The target is the delta subunit of ATP synthase from Ornithobacterium rhinotracheale, or possibly one domain of it. The site is a mostly helical surface where nonpolar side chains lie among charged and polar ones, and the binder is a helical miniprotein of 66 residues. All structures and outcomes here are computed rather than measured, with the effect of each substitution inferred from the predicted interface.

Target sequence: MANYRVAKRYAKAFFEVLPSEKQEKAVQEMRDILKAFKASRDLKNFLSSPIISDEKKLNIAKSVFKDFTPETQNLVELLIQNGRAGNLKEVAKAIIERYRTINGIKKALISSAHPLSQEQLNAIVEKAQTSLGVSADKIEVVQKIDESLIGGFILRIDDTQFDASIKTRLNEIKQAFDTKKITSKI

Starting binder: DSEERREFFEIALQFAELLLSKAKKNPTPSRIENAREAISMAERYAENDEDKEKVRRLFEELRKLI

Computed backbone of the complex, before any changes:
Amino acid sequence: MANYRVAKRYAKAFFEVLPSEKQEKAVQEMRDILKAFKASRDLKNFLSSPIISDEKKLNIAKSVFKDFTPETQNLVELLIQNGRAGNLKEVAKAIIERYRTINGIKKALISSAHPLSQEQLNAIVEKAQTSLGVSADKIEVVQKIDESLIGGFILRIDDTQFDASIKTRLNEIKQAFDTKKITSKI
Amino acid sequence: DSEERREFFEIALQFAELLLSKAKKNPTPSRIENAREAISMAERYAENDEDKEKVRRLFEELRKLI
């Protein structure tokens, strides 16, 4: 609870000093930070450790993020100086979310039992674009594998969900894509 | 809400102090401008005389780098 609130405030402050032309690069760097945390439990544990000094955290952070923009490096340093190094993951998420909000970008989560081909993903996104009336550059696709789905996929955008995973409705789902009506599901 | 504004001012002030510290160590035009923008952000959210005095001192320190 406190981590989420704090992260949103750091994200706001970051964007207030960030030049608008640098927004896309900064957001990509936030995605890279999230990727680094997924790839390295040691990095997460290091930044979160109450035993490791801020000076040591700063030295390692300068090495790890040396090729990042000064704006991102300044953010990481600020978090360390404020005893908030353990919040870096949530701050990165909050920055990405704020970027999406500012730019009207919709996150399209596609869940499937097996990886979808790029052609299948493009087809799903194209139908969603037409149904929602948004351009391709305003949709960010995130694919998730959920083997508990027997077949098909689930598309979620904002609070709207289109579930094409129900076996008995495969033929009806083909027609549902043509109907272009997206409603909240109970 | 006044608690959220107070917390944001403190974060903004800390950004300003960090960026000013960096400009003091190596006063490039880019660092000076980044510090000035951060101090201006803190100024926008200053609510009382103590806040405004802190911001004014940061601007004074920044001007010494020019």

The binder's first helix runs across target R9, Y10, A13, N74 and L78, while its second meets target E16 and V17. Each design is made from, and compared with, the best one so far, called the incumbent. Residues belong to the binder unless labelled as the target's.

The first design combines A12I and E37F. A12 has no consistent contact, and E37 only grazes target V17. The result is expected to be a much stronger binder and becomes the incumbent. I12 rests against target A13 and E16, and F37 covers target V17, while M41 loses its contacts with all three. Larger hydrophobic side chains probably bury this patch better than a methyl group and a carboxylate, although their contributions cannot be separated.

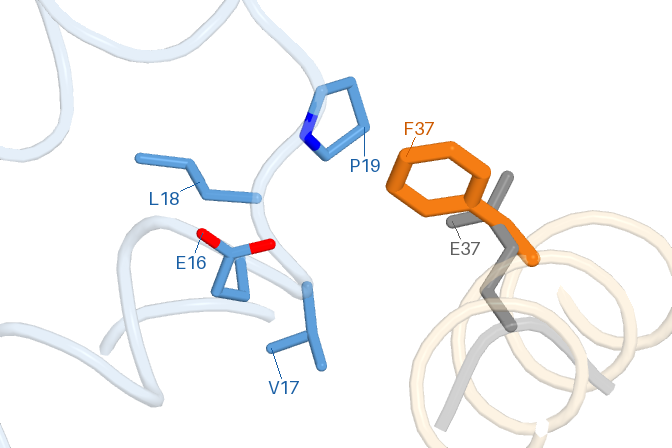
E37F beside target E16, V17 and P19, with the old side chain gray, the new one orange and target residues blue. Dashes in these pictures mark polar contacts in a single prediction; the discussion ignores those that don't recur across predictions.

Next come L18F, L19Q, A38V and R44G. Both leucines touch target N74, with L18 also reaching target E77; A38 lies against target V17, and R44 has no lasting partner. This design falls far behind in the prediction, and no reliable binding arrangement emerges. Crowding at 18 or 38 is plausible, but there are no modelled contacts to confirm it.

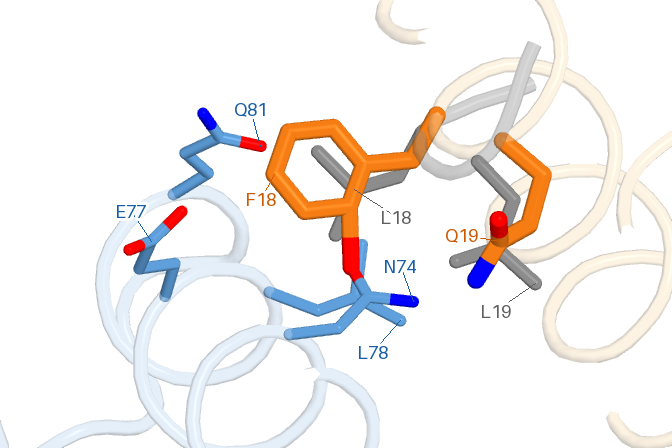
L18F and L19Q near target N74, E77, L78 and Q81.

Q14H and L18Y replace a glutamine that touches target L78 and hydrogen-bonds to target N82, and the leucine beside target N74 and E77. The pair is expected to reduce affinity sharply. Again the binder cannot be placed with confidence. Both designs with an aromatic ring at 18 behave this way, which suggests limited room, though neither tests the ring alone.

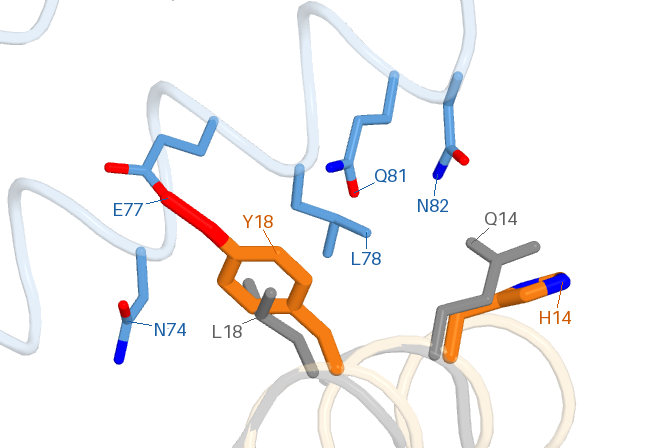
L18Y and Q14H near target N74, E77, L78 and N82.

R44G removes an unengaged arginine, and Y45W enlarges a ring that contacts and hydrogen-bonds to target E16. A weaker binder is expected. W45 keeps both interactions and G44 makes none, so the local contacts offer little explanation. Glycine may destabilize the second helix, and L19 also loses its contact with target N74.

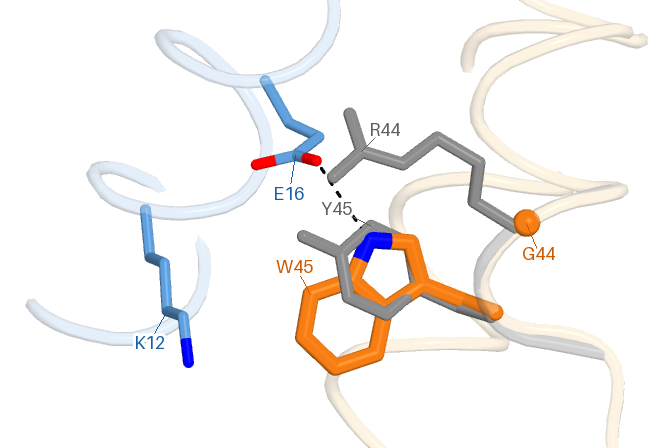
Y45W and R44G with target K12 and E16.

N34R and M41K alter two second-helix residues that only brush target E71 and E16, respectively. The design comes out far ahead in the prediction, and both substitutions are carried forward. R34 lies against target P70 and forms a salt bridge with target E71, despite the like charge of target K22 nearby. K41 settles against target E16. Long, positive side chains appear to suit these acidic neighbors.

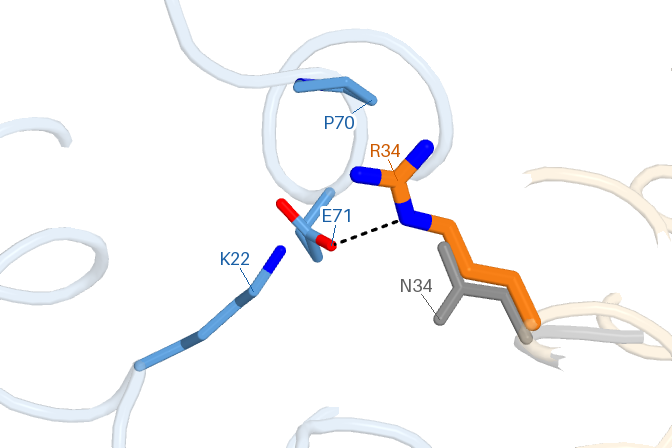
N34R among target K22, P70 and E71.

L18M changes the leucine against target N74 and E77, while K41N shortens the lysine against target E16. Together they are expected to reduce affinity. M18 adds a contact with target L78, N41 hydrogen-bonds to the backbone of target E16, and R44 forms a salt bridge with that glutamate. These gains may not offset the removal of the lysine and the loss of a hydrogen bond from K22 to target N74.

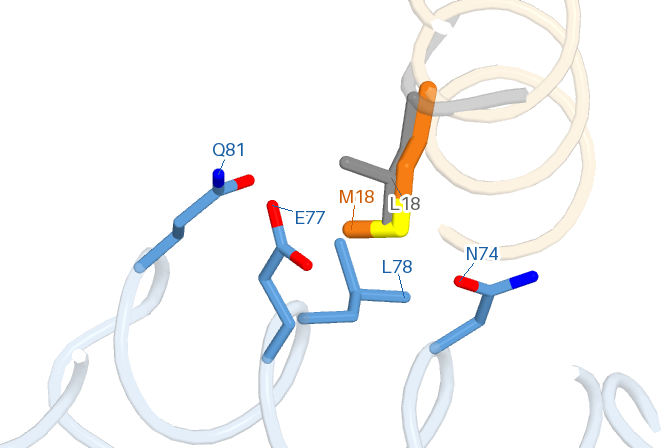
L18M beside target N74, E77, L78 and Q81.

K22I and F37I put isoleucine at two positions. K22 has a hydrogen bond to target N74 and a salt bridge to target E77, and F37 covers target V17 and P19. The design is expected to be a much weaker binder. I22 scarcely reaches target N74, and I37 has no persistent contact. Losing the polar interactions, the hydrophobic cover or both could account for the drop.

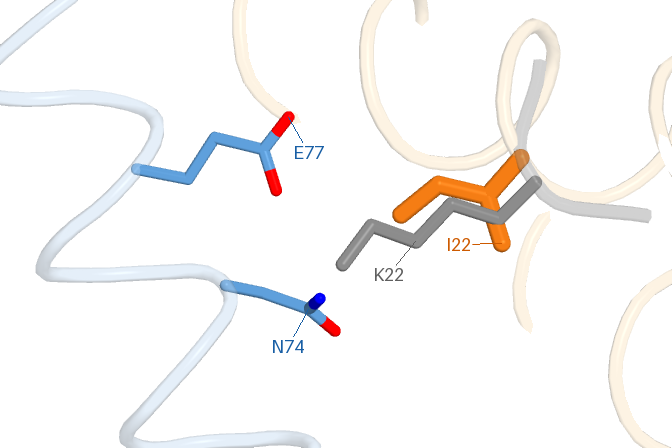
K22I with target N74 and E77.

In the design with E4M and Q14P, the outgoing glutamate only skims target R5 and R9, whereas the glutamine engages target L78 and N82. The prediction puts it far behind and yields no dependable complex. Proline is the likelier cause, since it lacks a backbone amide hydrogen and tends to disrupt a helix.

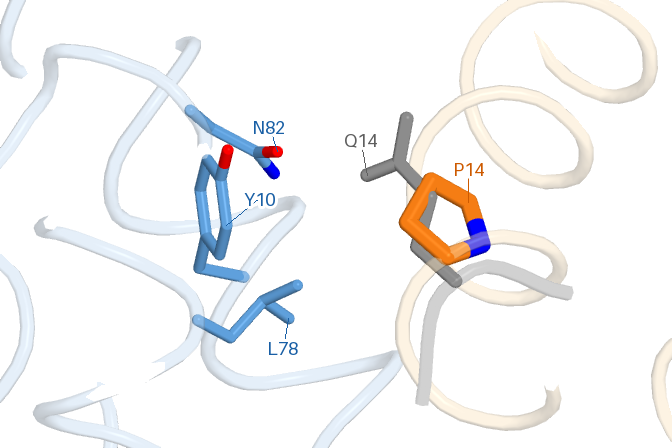
Q14P near target Y10, L78 and N82.

F8D, I11T, Q14E and L19Y all fall on the first helix. F8 touches target K12, A13 and E16; I11 touches target R9, Y10 and A13; Q14 meets target L78 and N82; and L19 is at the fringe of target N74. The set is expected to enhance affinity, making this the new incumbent. D8 and E4 now form salt bridges with target K12. T11 and E14 keep the old contacts and add hydrogen bonds to target R9 and Y10, respectively, while Y19 spans target V17 and N74. Acidic and polar groups plausibly complement the basic end of the site, but no single substitution can be credited.

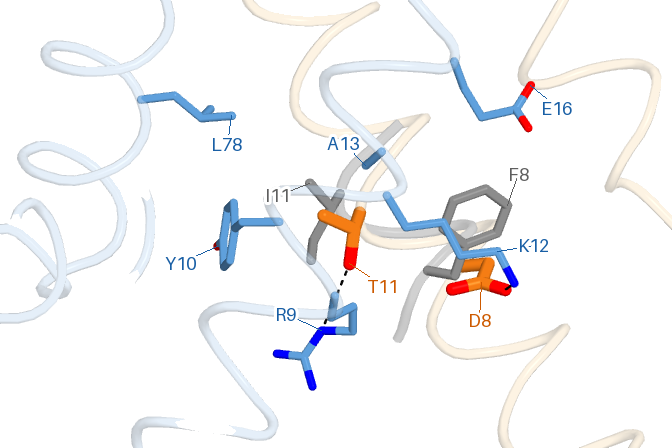
I11T and F8D beside target R9, Y10, K12 and A13.

E14S and L18G shorten the glutamate bonded to target Y10 and N82 and the leucine touching target N74, E77 and L78. Predicted affinity is about the same, so the incumbent stays. S14 retains only target L78, and G18 makes almost no contact. A new hydrogen bond from the F15 backbone to target N74 may compensate. Position 18 seems to tolerate a vacancy better than a ring.

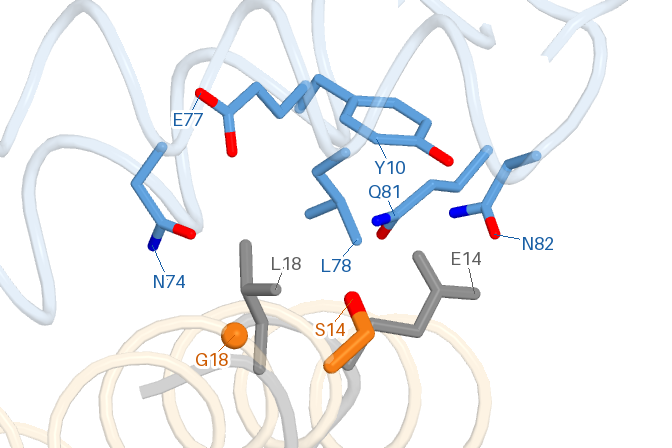
E14S and L18G near target Y10, N74, L78 and N82.

S30E and R57K, on the second and third helices, change residues with no regular target contact. The design draws level in the prediction and is not kept. K57 remains unengaged, and E30 approaches the like charge of target E71, apparently at little cost in this peripheral spot.

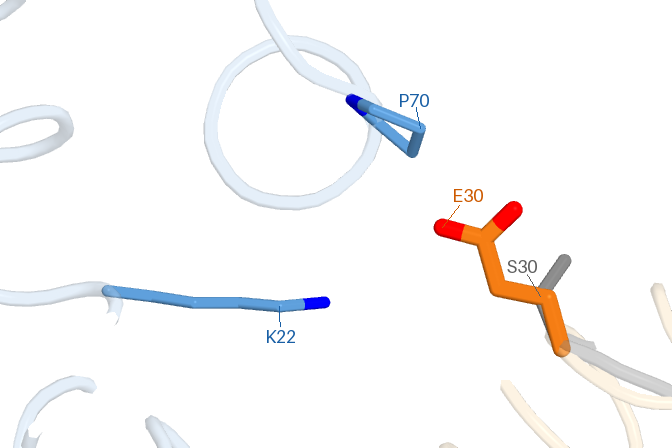
S30E near target K22 and P70.

T11G and E14N affect the threonine against target R9, Y10 and A13 and the glutamate hydrogen-bonded to target Y10 and N82. Little change in affinity is expected. G11 only grazes target A13, while N14 keeps target L78 and the bond to target N82. The hydrogen bonds to target R9 and Y10 therefore look dispensable.

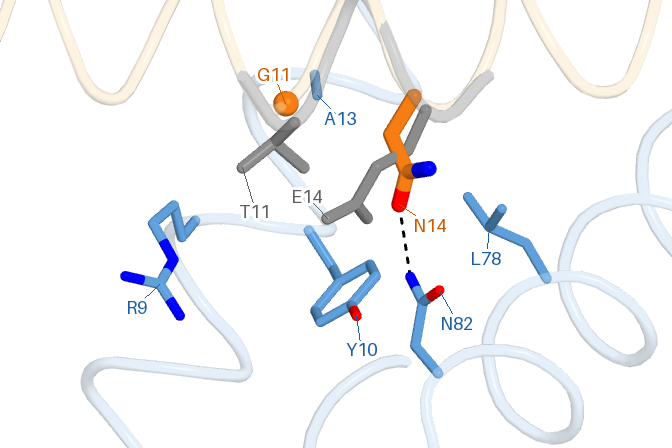
E14N and T11G with target R9, Y10, A13, L78 and N82.

I12F enlarges the residue against target A13 and E16, and F37L shrinks the one over target V17 and P19. The prediction places the pair alongside the incumbent. F12 keeps both neighbors, and L37 still reaches target V17, though not target P19. Hydrophobic coverage seems to matter more here than an aromatic ring as such.

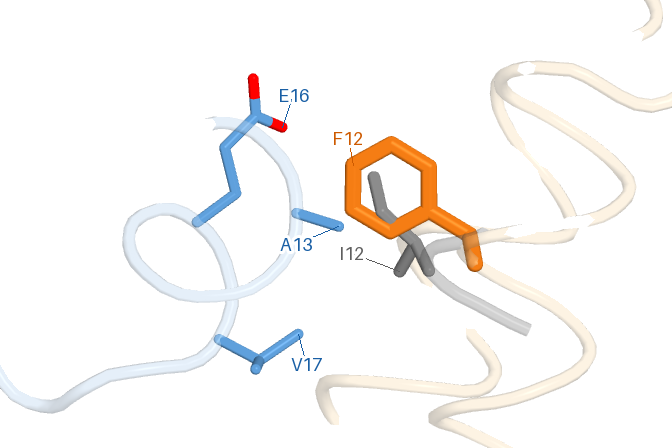
I12F against target A13, E16 and V17.

F37T and A38Q introduce polar side chains where both old residues touch target V17 and F37 also touches target P19. A large loss of affinity is predicted. Q38 maintains its contact, but T37 no longer engages the target. Like isoleucine, threonine branches close to the backbone and may lack the reach of leucine or phenylalanine; a polar amide beside a valine may add to the cost.

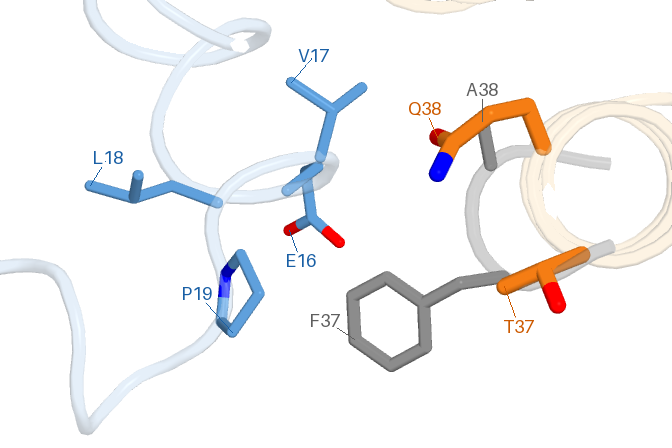
F37T and A38Q near target E16, V17 and P19.

E4D, F15Y, Y19F and K22R are all chemically conservative. E4 pairs with target K12, and F15 nests among target Y10, A13, F14, V17, L75 and L78. Y19 touches target V17 and N74, while K22 touches target N74 and pairs with target E77. This design is expected to be a far weaker binder. D4 switches to target R5, and F19 and R22 keep their partners, but Y15 loses target Y10 and L75. Its hydroxyl is a plausible culprit, since a polar group is costly to bury in a hydrophobic pocket.

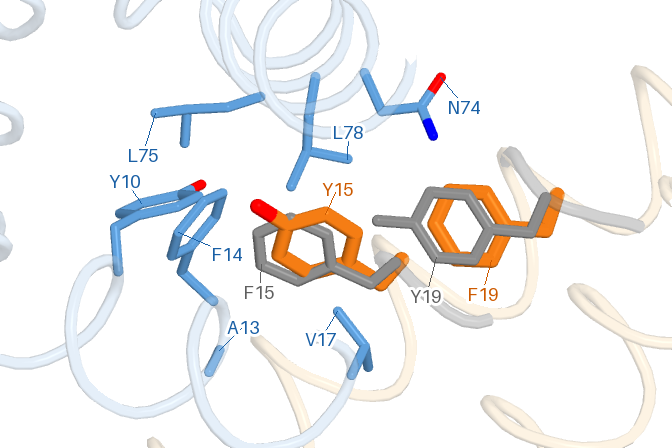
F15Y and Y19F among target Y10, A13, F14, V17, N74, L75 and L78.

F15M and Y19W revisit the phenylalanine in that pocket and the tyrosine across target V17 and N74. The design comes out roughly even in the prediction. W19 turns toward target P70 and E71 while keeping target N74. M15 gives up the same two contacts as Y15 did, suggesting that a nonpolar occupant matters more than touching every wall.

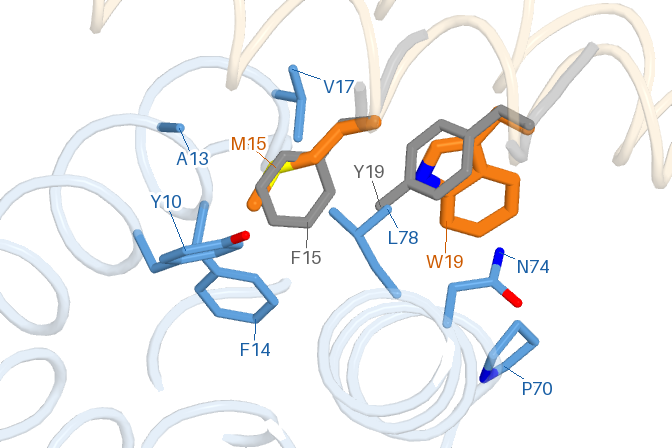
F15M and Y19W with target A13, F14, V17, P70, N74 and L78.

E4D and Y19N shorten the partner of target K12 and the ring against target V17 and N74. Neither a stronger nor a weaker binder is expected. D4 again pairs with target R5, and N19 and K22 both hydrogen-bond to target N74, perhaps making up for the missing ring. E4D thus seems unlikely to explain the earlier drop by itself.

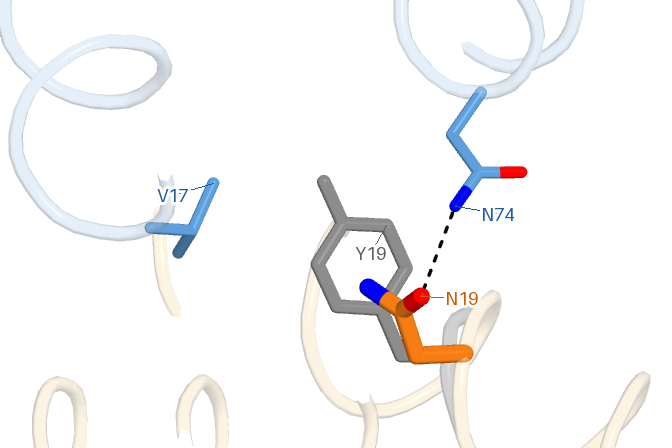
Y19N beside target V17 and N74.

R34H and K41F replace the arginine that meets target P70 and E71 and the lysine against target E16. The design finishes far behind in the prediction. H34 and F41 still touch their respective glutamates, but the salt bridge to target E71 is gone, as is that between E4 and target K12. The result supports a role for positive charge at 34, 41 or both.

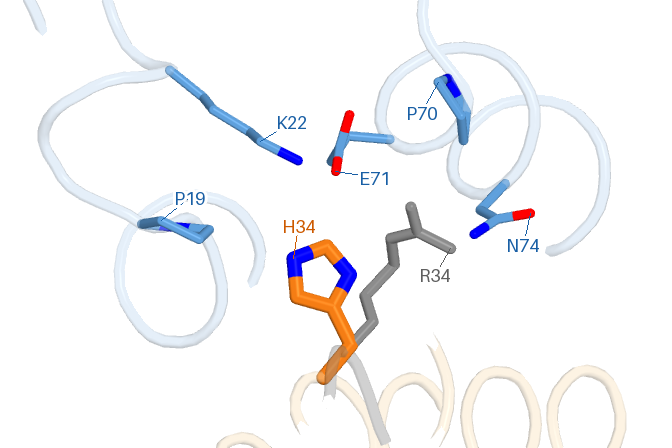
R34H near target P19, K22, P70, E71 and N74.

The best design overall carries F8D, I11T, A12I, Q14E, L19Y, N34R, E37F and M41K. It has a confidently predicted interface and is expected to be a much stronger binder than the starting design.

Final binder: DSEERREDFETILEFAELYLSKAKKNPTPSRIERARFAISKAERYAENDEDKEKVRRLFEELRKLI

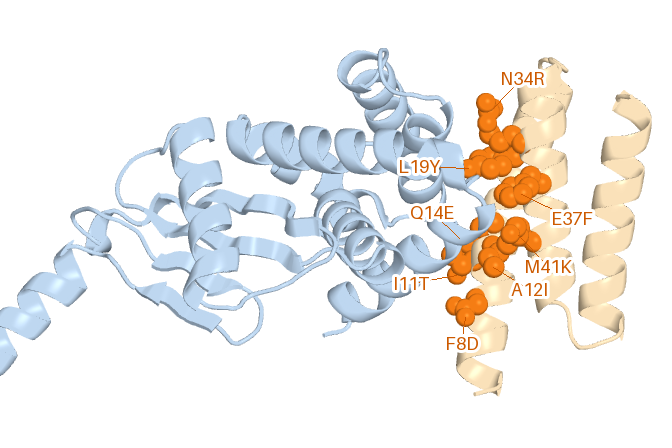
The final complex, with the target pale blue, the binder pale orange and side chains that differ from the start as orange spheres.

The predictions favor a hydrophobic center bordered by complementary charges, although every design changes several positions and single-residue preferences remain inferences. The center takes phenylalanine or methionine at 15, in the pocket lined by target A13, F14, V17 and L78. It also takes isoleucine or phenylalanine at 12, against target A13, and phenylalanine or leucine at 37, over target V17, with alanine retained at 38. Around it, the favored designs place positive side chains at 22, 34 and 41, facing target E77, E71 and E16, and acidic ones at 4, 7 and 8, facing target R5 and K12. Positions 11, 14 and 19 accept several side chains. The features to avoid, each seen in designs predicted to be much weaker, are aromatic rings at 18, proline or histidine at 14, a hydroxyl at 15, isoleucine or threonine at 37, and removal of the positive charges that face the target's glutamates.